# Reading a minibinder's interface with ribonuclease VapC

The surface this binder covers on ribonuclease VapC, from a Caldilineaceae bacterium, is made of helices and their adjoining loops, with tyrosines, histidines and a methionine among charged side chains. Against it lies a 69-residue minibinder with two helices joined by an acidic loop. Every structure and effect described here is predicted, and none comes from a binding measurement.

Target: MVFFDTSIVIAYYLPERYSGLVEAQYSANPQPTISSYVELEVMSVLSRLIRTNELKLEDARASADMFAAHLRHGYYTRITLHEEHYRLARDYIARFDLPLKAPDALHLAAAATERLPLVTADRQLARNAAALGIGVELLEPPAGPLAAAATG

Starting binder: MLSLEERLDIAEEAARRAYEDFDEEFDDDDDDDDDDRAEKIARLHEKTSVYQKFSAVIFALRREIRARQ

Backbone model:
């Protein structure tokens, strides 16, 4: 059982980024765990890619529709973030010794609270997870036009 | 030989059919058996994979058409 951050989920639904590496992660981890923040951040990433002309609106809507269908049909184990997750994320950042942004801190708090290893395509998040003693697997897809935007 | 546009039309129709097959098959059924749930998830993954392969073809063809215009 694993927790997927937004970088993994985005890679699964974007046509350009869909690869054998991401497919294997979903095959090995049926009903992977995501948080309510991942659900929000997926939309934020799609919105940004449209604004930067990296993704057409039609393609973004197709990805969002498939994600919504997967949520409805129980393709994910969905957790809701509560006060304790935000407090823990704040405590992670308050160490002031990691280059840790608020979105990433929420991913770490969710994975830690659920006692799940994190799967991510973001190298910095993987390093921060390791520094916090959170189990982590870094998935490094091939470099592509959209991959950098999801991990940025 | 099919043009890029004809290949795109075919891929778009295939993706549409793959999505409809996925969406039509998966109703909100009351399924109490864990084995049935695991089989449902495996089917969701398989049908998603079919759709995504066509979606990748569509993306590549649209990019190629734009590059030629």
């Amino acid at each position: 059982m694993v927790f997927f951050d937004t970088s993994i989920v985005i890679a699964y639904y974007l046509p350009e980024r869909y690869s054998g590496l991401v497919e294997a992660q979903y095959s090995a981890n049926p009903q992977p765990t995501i948080s309510s923040y991942v659900e929000l951040e997926v939309m934020s990433v799609l919105s940004r890619l449209i604004r930067t002309n990296e993704l057409k609106l039609e393609d973004a809507r197709a990805s969002a529709d498939m994600f919504a269908a997967h949520l409805r049909h129980g393709y994910y184990t969905r957790i809701t973030l509560h006060e304790e997750h935000y407090r823990l994320a704040r405590d992670y950042i308050a160490r002031f010794d990691l280059p840790l942004k608020a979105p990433d801190a929420l991913h770490l708090a969710a994975a830690a609270t659920e006692r799940l290893p994190l799967v991510t395509a973001d190298r910095q998040l993987a390093r921060n997870a390791a520094a916090l003693g959170i189990g982590v697997e870094l998935l490094e897809p091939p470099a592509g036009p959209l991959a950098a935007a999801a991990t940025g | 030989m099919l043009s890029l546009e004809e290949r795109l039309d075919i891929a778009e129709e295939a993706a549409r059919r793959a999505y409809e097959d996925f969406d039509e098959e998966f109703d909100d059924d009351d399924d109490d058996d864990d084995d049935d749930r695991a089989e449902k998830i495996a089917r969701l993954h398989e049908k998603t994979s079919v759709y995504q392969k066509f979606s990748a073809v569509i993306f590549a063809l649209r990019r190629e058409i734009r590059a030629r215009q």

Each round makes replacements in the baseline, the best design up to that point.

## Around the target's Tyr18 and Ala69

Does Q52N damage predicted binding? It doesn't; binding improves, and Asn52 enters the baseline. Like glutamine, this helix 2 residue hydrogen-bonds to the target's Tyr12 backbone and rests against Tyr18, though it gives up the hydrogen bond to Tyr18. The shorter amide may simply fit with less strain.

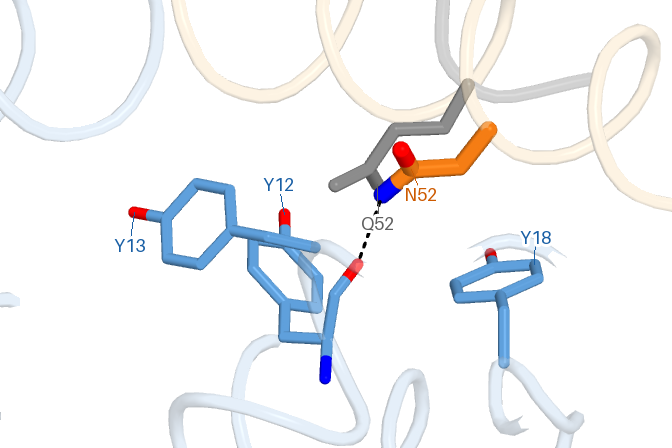
Q52N beside the target's Tyr12, Tyr13 and Tyr18, with the old side chain gray, the new one orange and target residues blue. Dashes in these pictures mark polar contacts in a single prediction; only those that persist from model to model count as bonds in the text.

Before F26Q/N52V goes on an order sheet, is it expected to hurt binding? Yes, binding suffers. Gln26, in helix 1, still touches the target's Ala69 and adds a hydrogen bond to Arg72, but valine's side chain cannot bond to the Tyr12 backbone. Either replacement could be responsible.

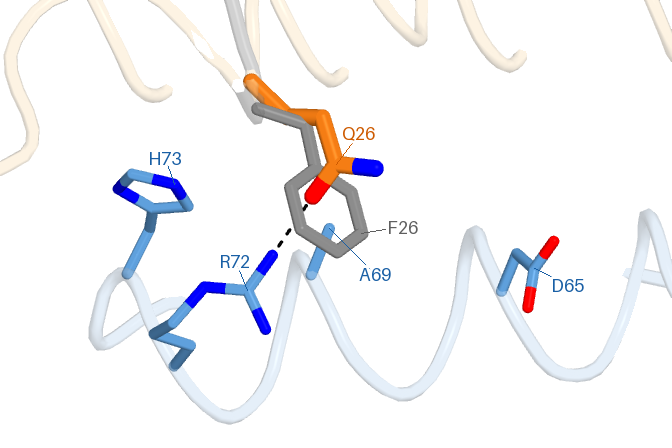
F26Q with the target's Asp65, Ala69, Arg72 and His73.

Is A56Q predicted to enhance affinity, reduce it or be neutral? About neutral, so alanine stays. Glutamine reaches farther from helix 2, lying against the target's Pro15 and Tyr18 and bonding to the Tyr18 backbone. Added contacts need not bring a gain.

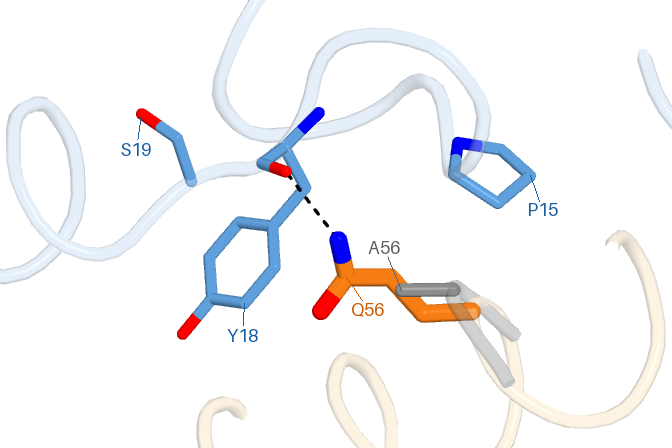
A56Q with the target's Pro15, Tyr18 and Ser19.

## Facing the target's His73 and its neighbors

Would you expect D28G/I41L to loosen the binder's hold? No, the modelled hold tightens, and both replacements carry forward. Leu41 meets the target's Gln31 and Tyr75 just as isoleucine does. In the binder's loop, Gly28 forms a backbone hydrogen bond to the target's His73, while the backbone of Phe26 and Asp27 engages Arg72. Glycine's flexibility may let the loop settle, but the two replacements cannot be separated.

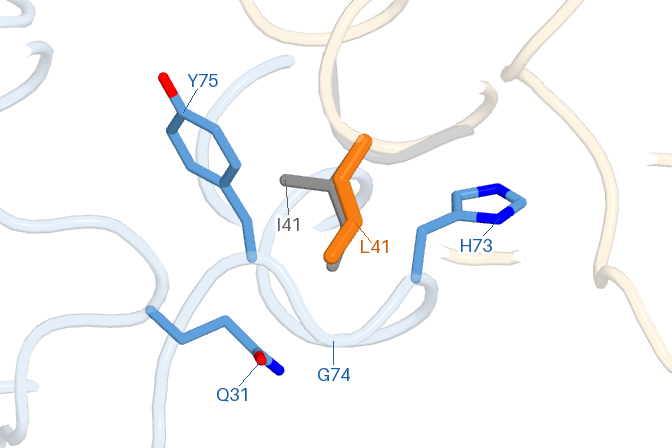
I41L with the target's Gln31, His73, Gly74 and Tyr75.

Does R37Q damage computed binding? It doesn't; binding is about stable, and the baseline keeps arginine. Either side chain can hydrogen-bond from helix 2 to the target's His73 backbone, so the positive charge seems dispensable.

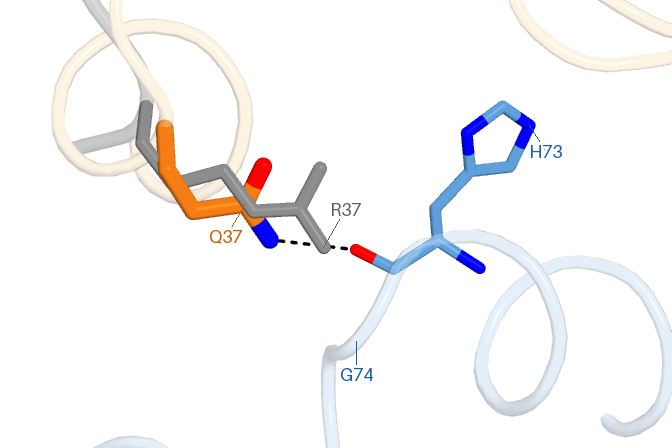
R37Q with the target's His73 and Gly74.

Would ordering D27G mean a predicted loss of binding? No, it is essentially neutral and is not adopted in this round. This loop position bonds to the target's Arg72 through its backbone, which glycine does equally well.

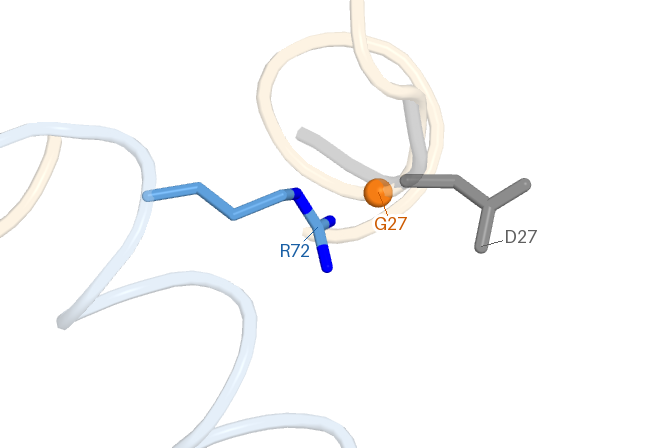
D27G with the target's Arg72.

How would you classify the predicted effect of F22Q/K40M on affinity? Strongly reducing, with no reliable bound arrangement emerging. In the baseline, Phe22 of helix 1 covers the target's Met66 and Ala69, while Lys40 of helix 2 only grazes His73. Losing the ring is the likelier cause, though this pair cannot prove it.

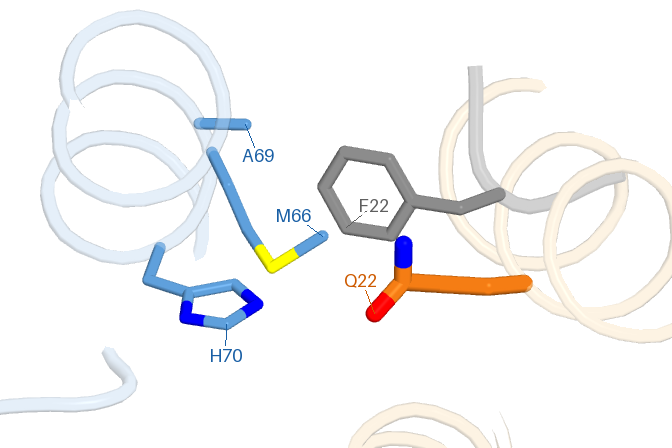
F22Q with the target's Met66, Ala69 and His70.

Should K40E/L41A loosen the hold? Yes, greatly in the prediction, which again cannot place the binder with confidence. Alanine removes most of the side chain that meets the target's Gln31 and Tyr75, and glutamate reverses a charge near His73. Either could matter.

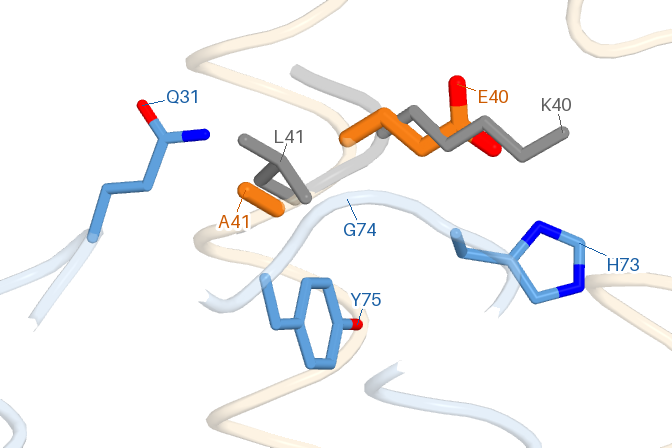
K40E/L41A with the target's Gln31, His73, Gly74 and Tyr75.

Does F26Q/N52T damage modelled binding? It does, severely, and the binder shifts on the target. Gln26 reaches the target's Ala69 and Arg72, but the backbone bonds from binder positions 26 to 28 disappear. Thr52 touches the target's Tyr13 and Pro15 without bonding to Tyr12. Both pairs containing F26Q also lose that Tyr12 bond, so the blame remains shared.

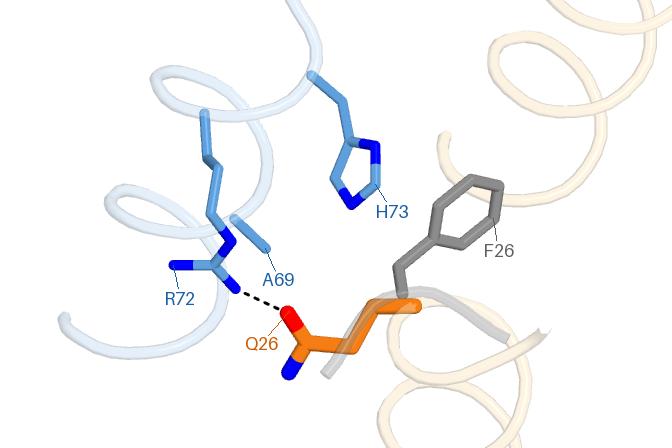
F26Q with the target's Ala69, Arg72 and His73.

If L44A/F59H were up for ordering, should we expect it to hurt binding? Yes, badly; no dependable complex is predicted. In the baseline's helix 2, Leu44 lies against the target's His70 and Tyr75, and Phe59 against Pro15 and Glu16. Shrinking one and making the other polar plausibly weakens two separate patches.

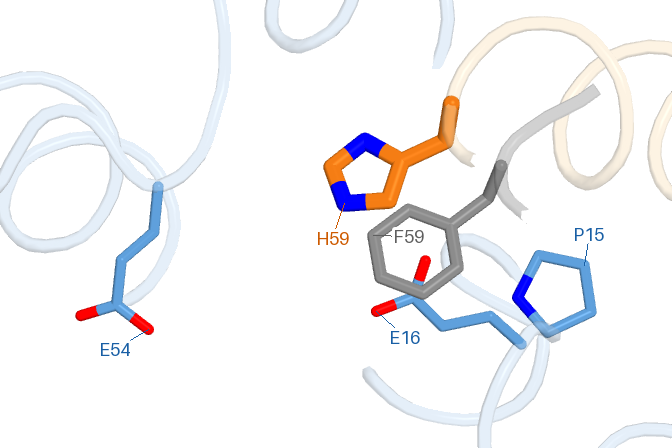
F59H with the target's Pro15, Glu16 and Glu54.

Is D27G/L44M computed to be enhancing, reducing or neutral? Affinity-enhancing, and both join the baseline. Gly27 preserves the backbone bond to the target's Arg72, while Met44 adds His73 to leucine's partners, His70 and Tyr75. Since D27G alone changes little, the gain probably comes from methionine, whose long, flexible chain can fit among these rings.

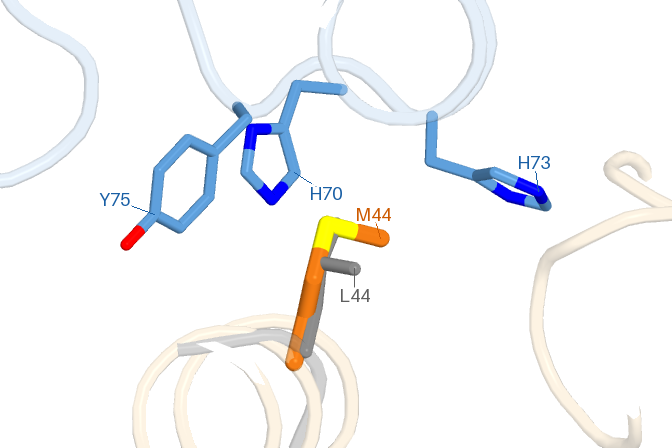
L44M with the target's His70, His73 and Tyr75.

## Along the binder's helix 2

Would you expect K53N to loosen the hold? No, the predicted hold is about unchanged, and lysine remains. Both side chains merely brush the target's Tyr18, leaving little to gain or lose.

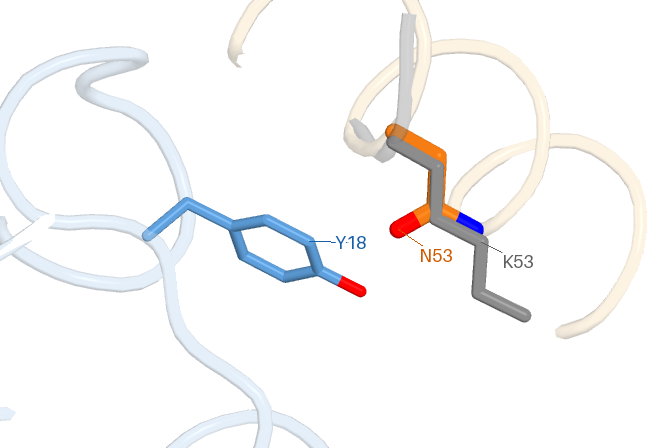
K53N with the target's Tyr18.

Does N52S damage predicted binding? It does; binding suffers. Serine keeps the bond to the target's Tyr12 backbone but leans on Pro15 instead of Tyr18. That bond alone is evidently not enough, and asparagine may offer the best reach, between serine and glutamine.

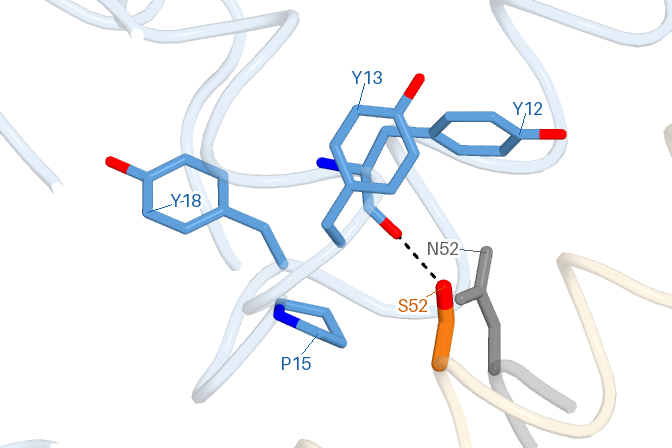
N52S with the target's Tyr12, Tyr13, Pro15 and Tyr18.

Before H45T is ordered, does the model say it hurts binding? Yes, binding weakens. His45 hydrogen-bonds to the target's Glu23 and Ser27 and sits against Ser27 and Tyr75. Threonine offers only a bond to Tyr75, probably being too short to span the site.

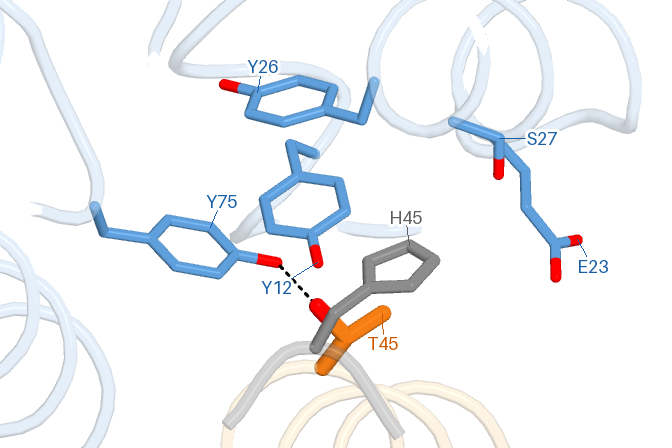
H45T with the target's Tyr12, Glu23, Tyr26, Ser27 and Tyr75.

Where does L41P fall in predicted affinity: enhancing, reducing or neutral? Sharply reducing. Proline loses leucine's contact with the target's Gln31 and hardly reaches Tyr75. It also lacks the backbone NH that a helix uses, so it may distort helix 2.

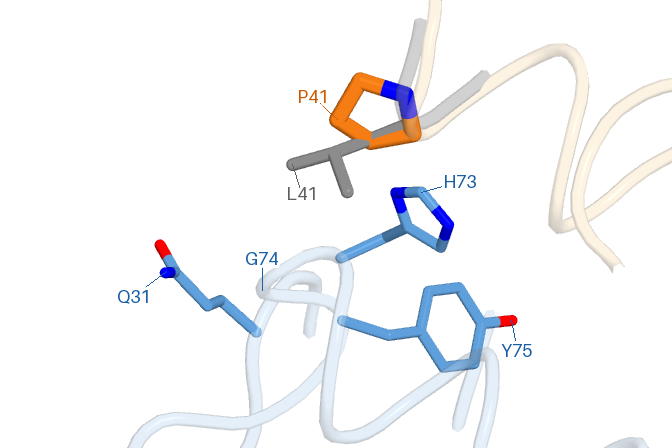
L41P with the target's Gln31, His73, Gly74 and Tyr75.

Is H45N likely to loosen the hold? Yes, the computed hold loosens greatly. Asparagine bonds to the target's Tyr12 and Tyr75 but, like threonine, abandons Glu23 and Ser27, and the binder's Lys40 comes away from His73. Polarity alone apparently cannot stand in for histidine's ring.

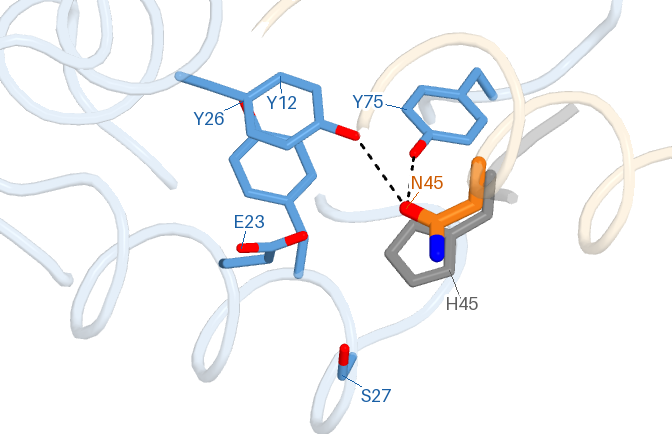
H45N with the target's Tyr12, Glu23, Tyr26, Ser27 and Tyr75.

Does S55M damage modelled binding? It doesn't; binding improves, and Met55 enters the baseline. Serine touches only the target's Pro15, whereas methionine extends to Asp59 as well, probably burying more surface. The binder's Asn52 moves from Tyr18 to Pro15, so losing that Tyr18 contact need not be costly.

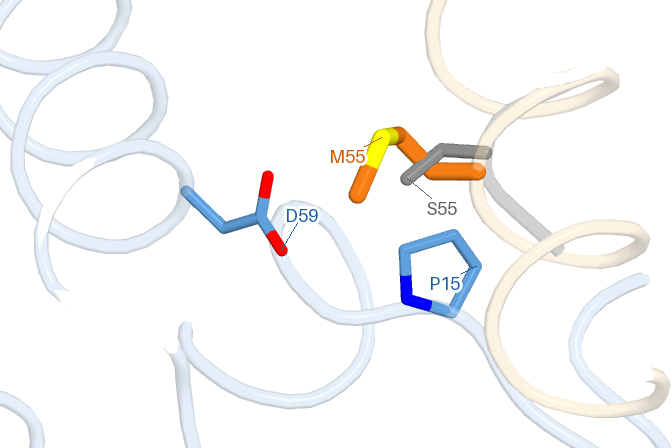
S55M with the target's Pro15 and Asp59.

## The binder's helix 1 and the target's Met66

Before F22I goes on the order sheet, is it predicted to hurt binding? Yes, heavily, so phenylalanine stays. Its ring spans the target's Met66, Ala69 and His70, while isoleucine reaches only Met66. As the earlier pair containing F22Q suggests, this site seems to need a broad ring, and being hydrophobic is not enough.

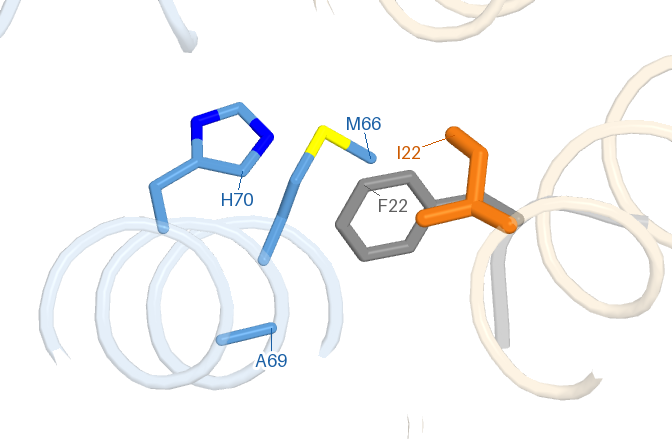
F22I with the target's Met66, Ala69 and His70.

## What the VapC surface wants

The best design carries D27G/D28G/I41L/L44M/Q52N/S55M. It is predicted to bind far better than the starting binder, with a confidently modelled interface.

Final binder: MLSLEERLDIAEEAARRAYEDFDEEFGGDDDDDDDDRAEKLARMHEKTSVYNKFMAVIFALRREIRARQ

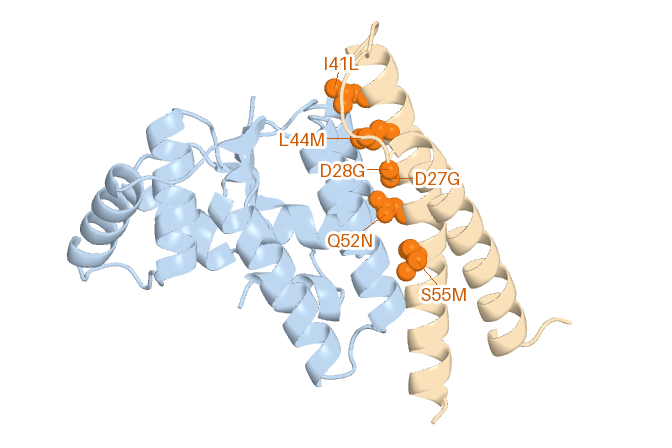
The final complex, with the target pale blue, the binder pale orange and side chains that differ from the start as orange spheres.

The predictions favor a hydrophobic center: the binder's Phe22 over the target's Met66, Ala69 and His70, Leu41 against Gln31 and Tyr75, and Met44 among His70, His73 and Tyr75. Around the target's Pro15 they favor a long, nonpolar side chain such as Met55. The binder's Phe26 and Phe59 look worth keeping, although each is replaced only in pairs.

The polar positions appear to need a particular shape: histidine at 45 to reach the target's Ser27, and asparagine at 52 to bond to the Tyr12 backbone. The binder's loop meets the target's Arg72 through its backbone and accepts glycines, while positions 37, 53 and 56 tolerate the polar replacements tried.

The predictions argue against losing the ring at binder position 22, putting small polar residues at 45, shortening 52 to serine and placing proline at 41. More tentatively, they disfavor alanine at 41 or 44.